# Editing a nanobody against a WYL domain-containing protein

An isoleucine on a strand of the target, a WYL domain-containing protein, lies where the framework and loops of the starting nanobody converge. Nothing here is measured: the structures are predicted, and each effect on binding is a computational judgment of the modelled interface.

Target sequence: MKGLLLRTAITGERLEMIYLSAKGDITQRIIKVERIGEESFRAYCYTRKQSRTFKIDNILSIAPLKKRYNQGA

Starting nanobody: EVQLVESGGGLVQPGGSLRLSCAASGFTDIVILMAWYRQAPGKGRELVAGINSNGIPHYADSVKGRFTISRDNAKNTLYLQMNSLRPEDTAVYYCAAYTIDSRTGRLLSHWGQGTLVTVSS

The predicted pose of the binder on its target:
């Protein structure tokens, strides 16, 4: 998991993340990783159009974004 | 059509064990995450455990060390092994599955009808 975050922080590749929010909701996020810490990371969230801090433990699933949805993100 | 059918709920004494099953069928998109939720009387629904397509599990703090989520891809079945059960585990347990629509990219959720677990003397 950290390996994908580190690589994409360098390349700028967009990720699709399924994330457990603080409220306990399972959410879909399209992100670009900016910085990675020990237990958290910062990423630009295209859904919210702002950078946010995420807990690594709350990532439920993450993978590179498939391009055919670019205009909907 | 997508279907999720839970089974394995019932009445069990404190300290006992149950194994829940969720048979999944009808999926045309890849299931990226499956999960168990529960809802106790008078409370909100809460995530109990999830398992992604790589087999990596996630657990709520309240169940860590007692519950084990697993998935049998050949049978397309999700399991929850519940050990050391306590009265506060009493709830309706729901199976959920999450897909990404390959044409739109939207996250879709699919839910079972639930199975009741009662932990009481």
């Amino acid at each position: 998991m950290k390996g994908l975050l580190l690589r994409t922080a360098i390349t700028g590749e967009r990720l699709e993340m399924i994330y457990l929010s603080a409220k306990g909701d399972i959410t879909q996020r399209i992100i670009k990783v900016e910085r990675i810490g020990e237990e958290s990371f910062r990423a630009y969230c295209y859904t919210r159009k702002q950078s946010r801090t995420f807990k690594i433990d709350n990532i439920l699933s993450i993978a590179p974004l498939k391009k055919r949805y670019n205009q909907g993100a | 059509e997508v279907q999720l059918v839970e089974s394995g709920g019932g009445l069990v004494q404190p300290g006992g064990s149950l194994r829940l099953s969720c048979a999944a069928s009808g999926f045309t998109d890849i299931v990226i995450l499956m999960a168990w939720y529960r809802q106790a009387p008078g409370k909100g629904r809460e995530l109990v455990a999830g398992i992604n397509s790589n087999g990596i599990p996630h657990y709520a703090d309240s169940v860590k060390g007692r519950f084990t989520i697993s998935r049998d891809n050949a049978k397309n079945t999700l399991y929850l092994q519940m050990n050391s059960l306590r009265p506060e585990d009493t709830a309706v347990y729901y199976c959920a599955a999450y897909t990404i629509d390959s044409r739109t990219g939207r996250l879709l959720s699919h839910w079972g009808q639930g199975t009741l677990v009662t932990v009481s003397s």

Numbering runs sequentially along each chain, without an antibody scheme. That isoleucine is target I26, which meets binder L33, Y37 and Y98. Nearby, binder I32 and L107 rest on target I18, while binder L47 and H58 cover target L20. Hydrogen bonds join binder N52 to the backbone of target L60, and the CDR3 backbone to target Q28. All edits are to the binder.

## 1. Y98K + T104I

In CDR3, Y98 lies against target I26 and T104 grazes target Y69. The variant ranks lower than the start and is dropped. It has no reliable pose, so its contacts are unknown. A charged lysine may suit I26 poorly, but either edit could be responsible.

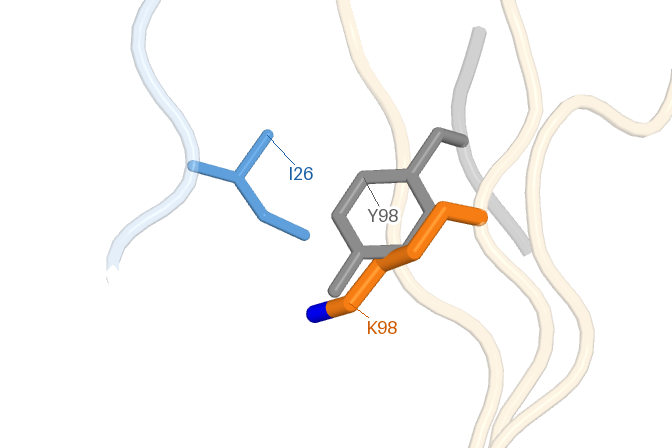
Y98K beside target I26, with the old side chain in gray, the new one in orange and the target in blue. Each close-up shows one of several predicted models, with close polar atoms joined by dashes; the text counts only contacts that most of the models share.

## 2. L33D + R103Q

L33 in CDR1 sits on target I26 and L60, while R103 in CDR3 has no stable contact. This pair ranks far lower, leaving the start in place. The binder cannot be placed with confidence. The likelier cause is aspartate, whose charge is costly to bury between nonpolar side chains.

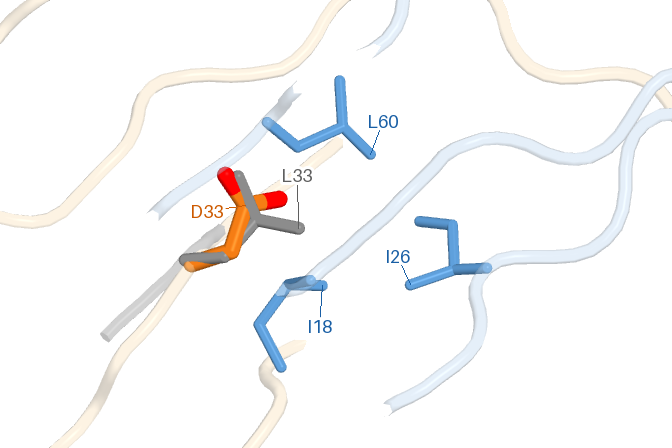
L33D near target I18, I26 and L60, with the variant overlaid on the earlier pose.

## 3. R106H + L107Q

In CDR3, R106 only brushes target Q28, whereas L107 packs against target I18 and Q28 and forms a backbone hydrogen bond to the latter. The variant ranks far lower and is discarded. No dependable binding geometry emerges. Glutamine could still offer the backbone bond, so losing leucine's nonpolar surface is a plausible cause.

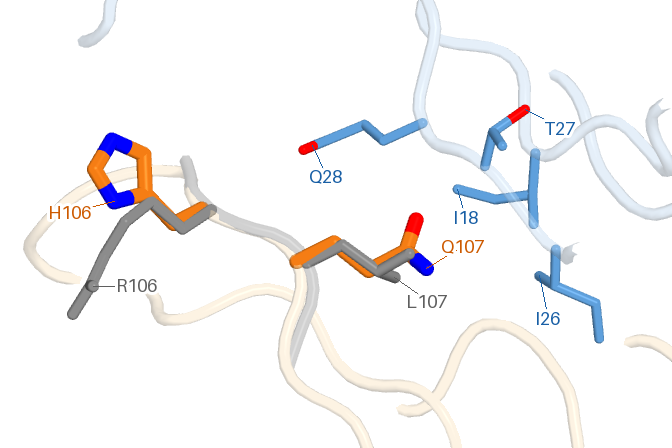
R106H + L107Q overlaid on the earlier pose, with target I18, I26, T27 and Q28.

## 4. Y98V + I100D

Y98 contacts target I26, and I100, also in CDR3, leans on target E16. Ranking far lower, the variant leaves the start as the best design so far. Its pose is too uncertain to read. Valine may fall short of I26, and aspartate may repel E16.

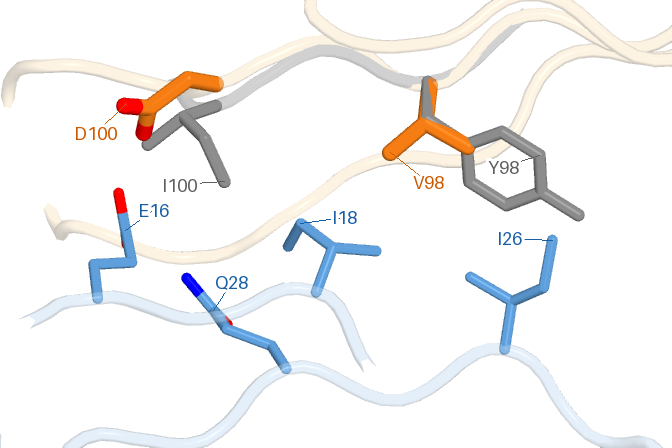
Y98V + I100D overlaid on the earlier pose, with target E16, I18, I26 and Q28.

## 5. L33F

Binder L33 bridges target I26 and L60. With phenylalanine there, the variant ranks higher and becomes the best design so far.

F33 keeps both contacts and also reaches target L20, and the pose shifts. Binder L47 moves from target L20 to G24, binder H58 trades target L60 for N58, and binder I100 meets target I18. Binder N52 loses its hydrogen bond to the L60 backbone. The larger ring probably fills the hydrophobic patch well enough to outweigh that loss.

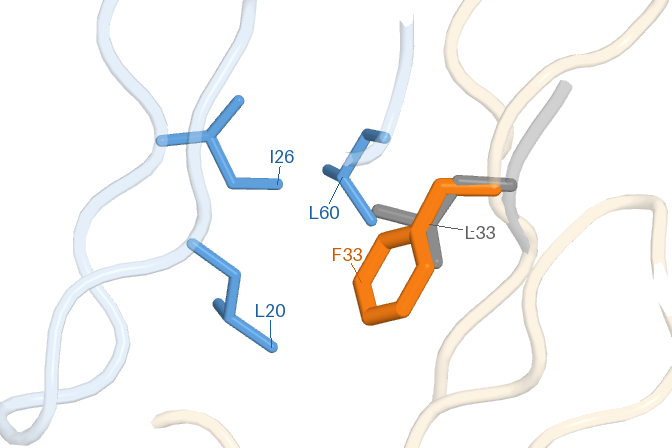
L33F among target L20, I26 and L60, with the old binder overlaid on the new pose.

## 6. H58M + Y98F

H58 in CDR2 rests on target L20 and N58, and Y98 on target I26. The variant ranks about the same, and neither edit is kept. M58 only skims target L20 and D57, while binder L47 regains L20, perhaps compensating. F98 still covers I26, suggesting that this contact does not need the hydroxyl.

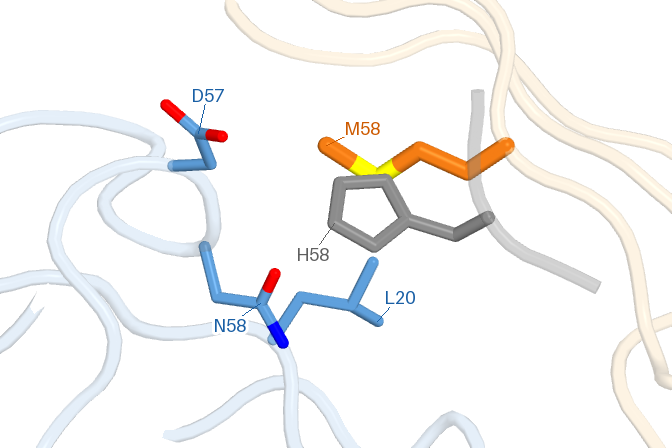
H58M with target L20, D57 and N58.

## 7. N52P + I100V

N52 in CDR2 now lightly touches target D57, I59 and L60, and I100 sits on target I18. The ranking is essentially unchanged, so the L33F design stays. P52 packs against L60, but the shorter V100 hardly reaches I18. Binder L47 picks up target L20, and binder H58 hydrogen-bonds to the D57 backbone. Gains and losses may cancel.

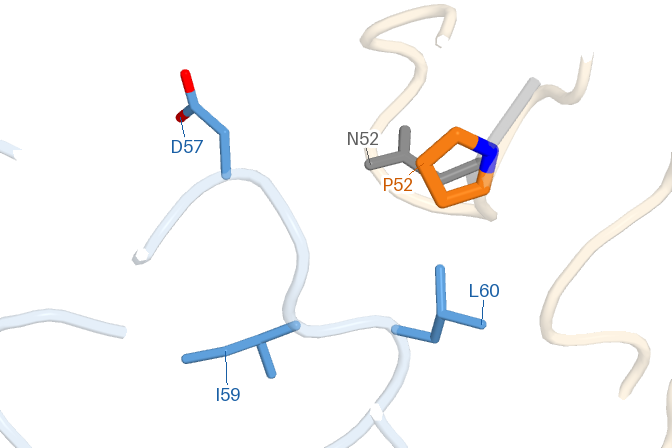
N52P with target D57, I59 and L60.

## 8. G105V + L107E

In CDR3, the G105 backbone hydrogen-bonds to target Q28, and L107 now lies across target I18 and I26. Together the edits rank lower and are set aside. V105 keeps the bond and meets target E16, and binder I56 reaches target D57, but E107 makes only glancing contact with I18, I26 and Q28. A carboxylate is probably a poor cover for these isoleucines.

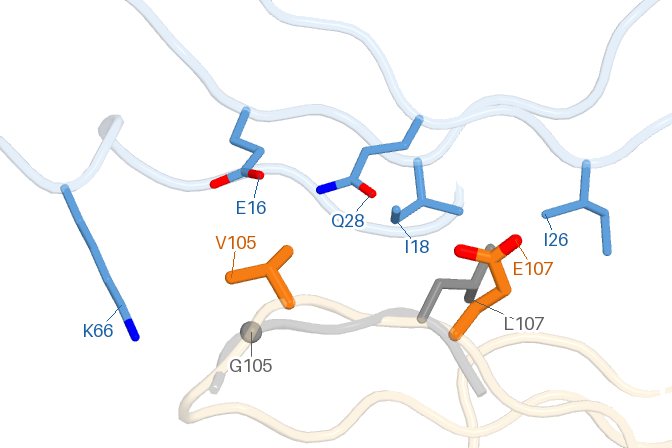
G105V + L107E with target E16, I18, I26, Q28 and K66.

## 9. I32L + G105A

I32 in CDR1 contacts target I18 and S61, and G105 makes its backbone bond to target Q28. The result ranks lower and is not carried forward. L32 and A105 preserve these contacts, which leaves the drop unexplained. Leucine's branching may fit less well, or the loop may prefer glycine's backbone freedom.

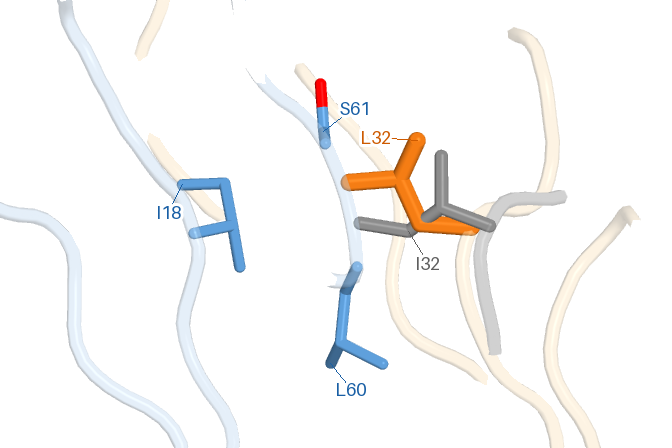
I32L with target I18, L60 and S61.

## 10. S53A + I100Y

S53 in CDR2 has no consistent target partner, while I100 touches target I18. This variant ranks higher, and both edits join L33F in the best design so far.

Y100 stays on I18 and adds a hydrogen bond to target E16, and the backbone of binder S102 gains one to target R68. A53 remains unengaged. Tyrosine plausibly suits this boundary, offering a ring to the isoleucine and a hydroxyl to the glutamate, although no variant separates the two edits.

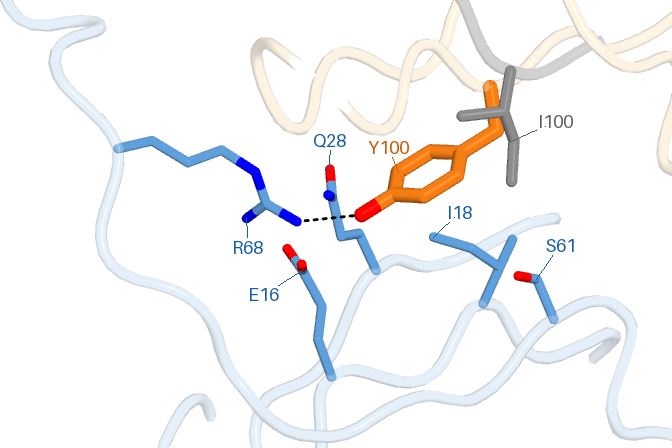
I100Y with target E16, I18, Q28, S61 and R68.

## 11. Y98L + S102E

Y98 covers target I26, and S102 in CDR3 bonds through its backbone to target R68. The pair ranks lower and is dropped. L98 still reaches I26, but E102 finds no lasting partner, despite R68's opposite charge. Binder I56 gains target D57, while framework Y37 loses a hydrogen bond to the backbone of target G24. The missing bonds may explain the decline.

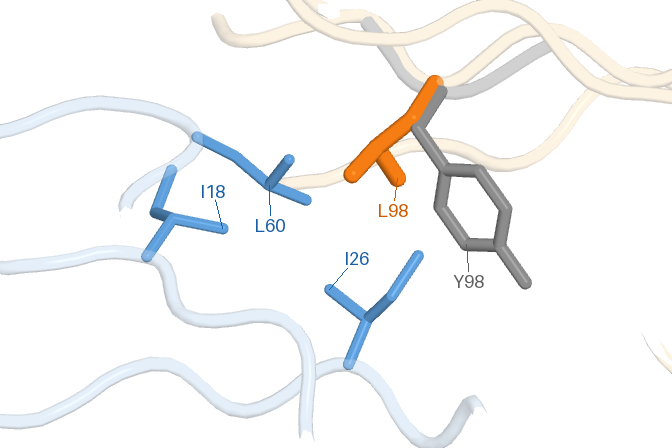
Y98L with target I18, I26 and L60.

## 12. R103Y

Binder R103 sits at the rim, just grazing target R68. The variant ranks about level with the best design so far and is not adopted. Y103 touches R68 equally faintly, so removing a positive charge here seems to matter little.

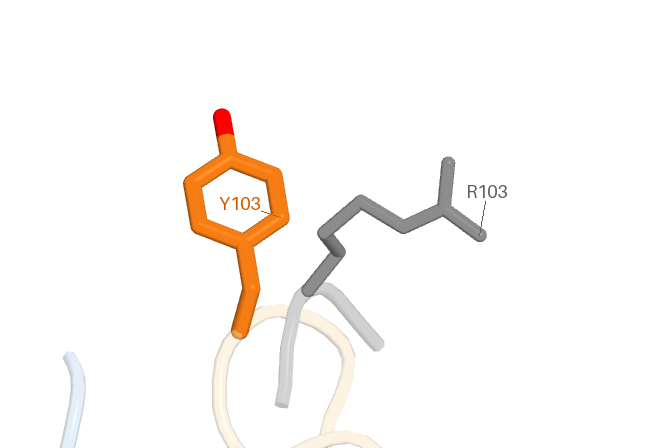
R103Y, with no target residue close enough to be drawn.

## 13. T99A

T99 lies between binder Y98 and Y100 but has no steady contact with the target. Alanine ranks lower, so threonine stays. A99 has no steady contact either, and the interface offers no explanation. Threonine may help hold CDR3 in a shape that presents its neighbours.

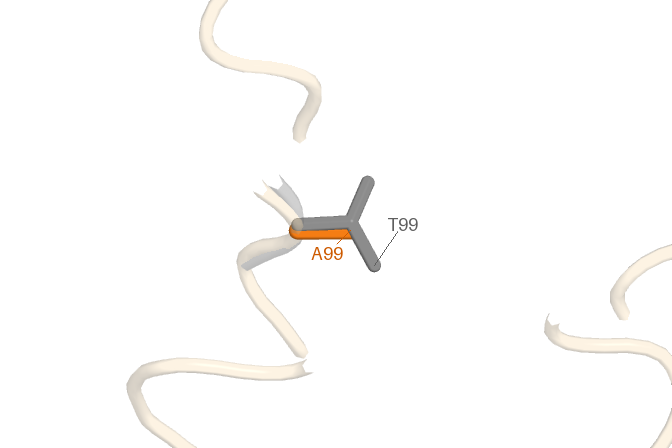
T99A, with no target residue near enough to show.

## 14. F33L + H58Y

F33 spans target L20, I26 and L60. H58 contacts target L20 and N58 and hydrogen-bonds to the backbone of target D57. The variant ranks far lower, and both edits are discarded.

L33 touches target I18 and L60, and Y58 lies on L20 and L60. Binder N52 recovers its bond to the L60 backbone, and binder Y100 packs against target E16 and Q28. However, binder I32 leaves target S61, and framework Y37 and L47 both lose target G24. This partly reverses variant 5, suggesting that F33 supports the shifted pose, though H58Y may share the blame.

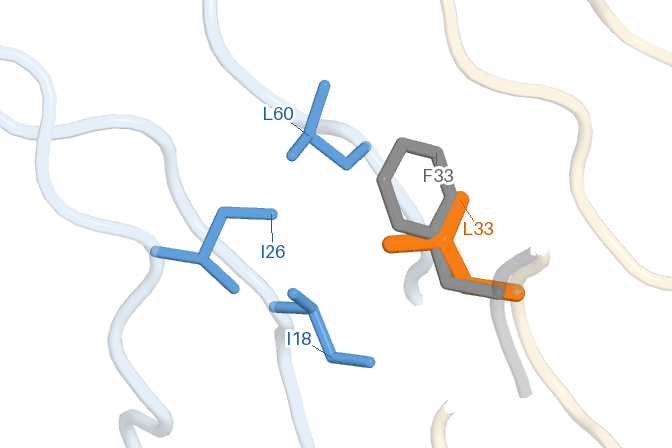
F33L near target I18, I26 and L60, with the old binder overlaid on the new pose.

## 15. P57L + R103Y

P57 in CDR2 makes no persistent contact, and R103 brushes target R68. The combination ranks higher and becomes the best design so far.

L57 also lacks a steady partner and Y103 still only brushes R68, but binder I56 now packs against target D57. Since R103Y alone is neutral, the gain points to P57L, by itself or in combination. Replacing proline may let CDR2 settle differently. The I56 contact is no guarantee, as it also appears in variants 8 and 11.

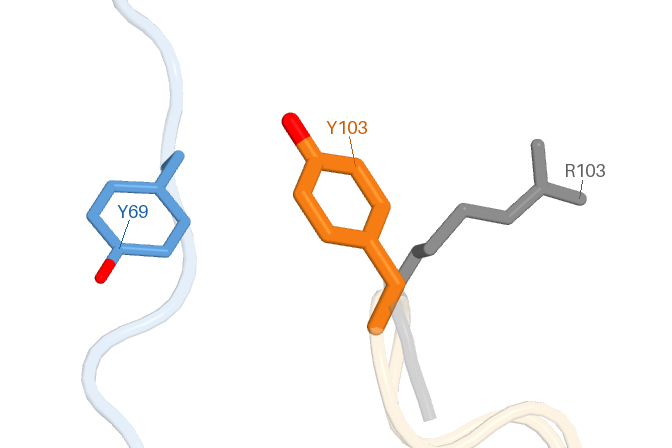
R103Y with target Y69.

## 16. T104M + L107I

The T104 backbone hydrogen-bonds to target R68, and L107 covers target I18 and I26. This variant ranks far lower and is not kept. M104 loses R68 and binder I32 loses target S61, while I107 retains both isoleucines. The lost bond may matter, or a side chain branched next to the backbone at 107 may distort the loop.

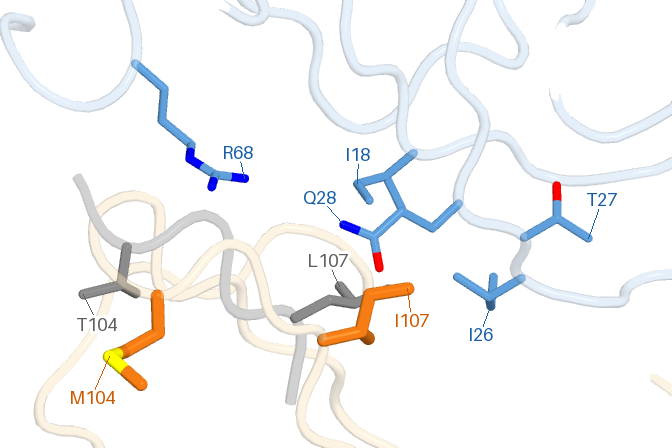
T104M + L107I with target I18, I26, T27, Q28 and R68.

## The final design

The overall best is variant 15, carrying L33F + S53A + P57L + I100Y + R103Y. It ranks far higher than the start, and its interface is predicted with moderate confidence.

Final sequence: EVQLVESGGGLVQPGGSLRLSCAASGFTDIVIFMAWYRQAPGKGRELVAGINANGILHYADSVKGRFTISRDNAKNTLYLQMNSLRPEDTAVYYCAAYTYDSYTGRLLSHWGQGTLVTVSS

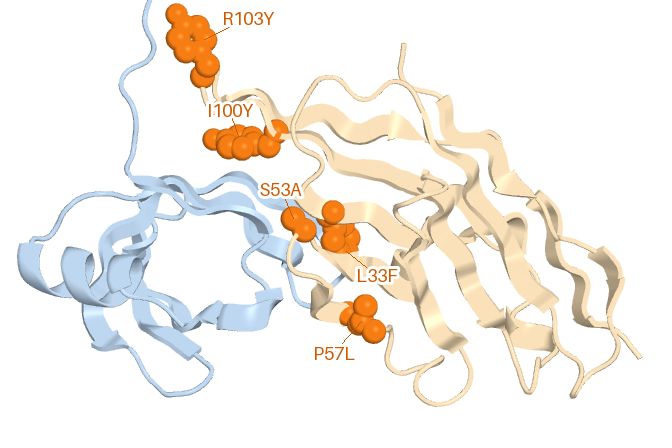
The final complex, with the target in pale blue, the binder in pale orange and the side chains that differ from the start as orange spheres.

## What this target wants from a binder

The predictions favor hydrophobic cover over target I18, L20, I26 and L60. Phenylalanine at binder 33 has the clearest support, with I32, L107 and an aromatic ring at 98 alongside it. Framework L47 and CDR2 H58 extend the cover over target L20.

Around this patch, the favored designs make hydrogen bonds. Binder Y100 reaches target E16 while resting on I18, binder Y37 and H58 engage the backbones of target G24 and D57, and the backbones of binder T104 and G105 engage target R68 and Q28.

The predictions disfavor charged or polar replacements at binder 33, 98 and 107, and aspartate near target E16, though all of this evidence comes from paired edits. They also favor keeping T99 and the native residues at 32, 104, 105 and 107, since even variants with conservative changes there rank lower.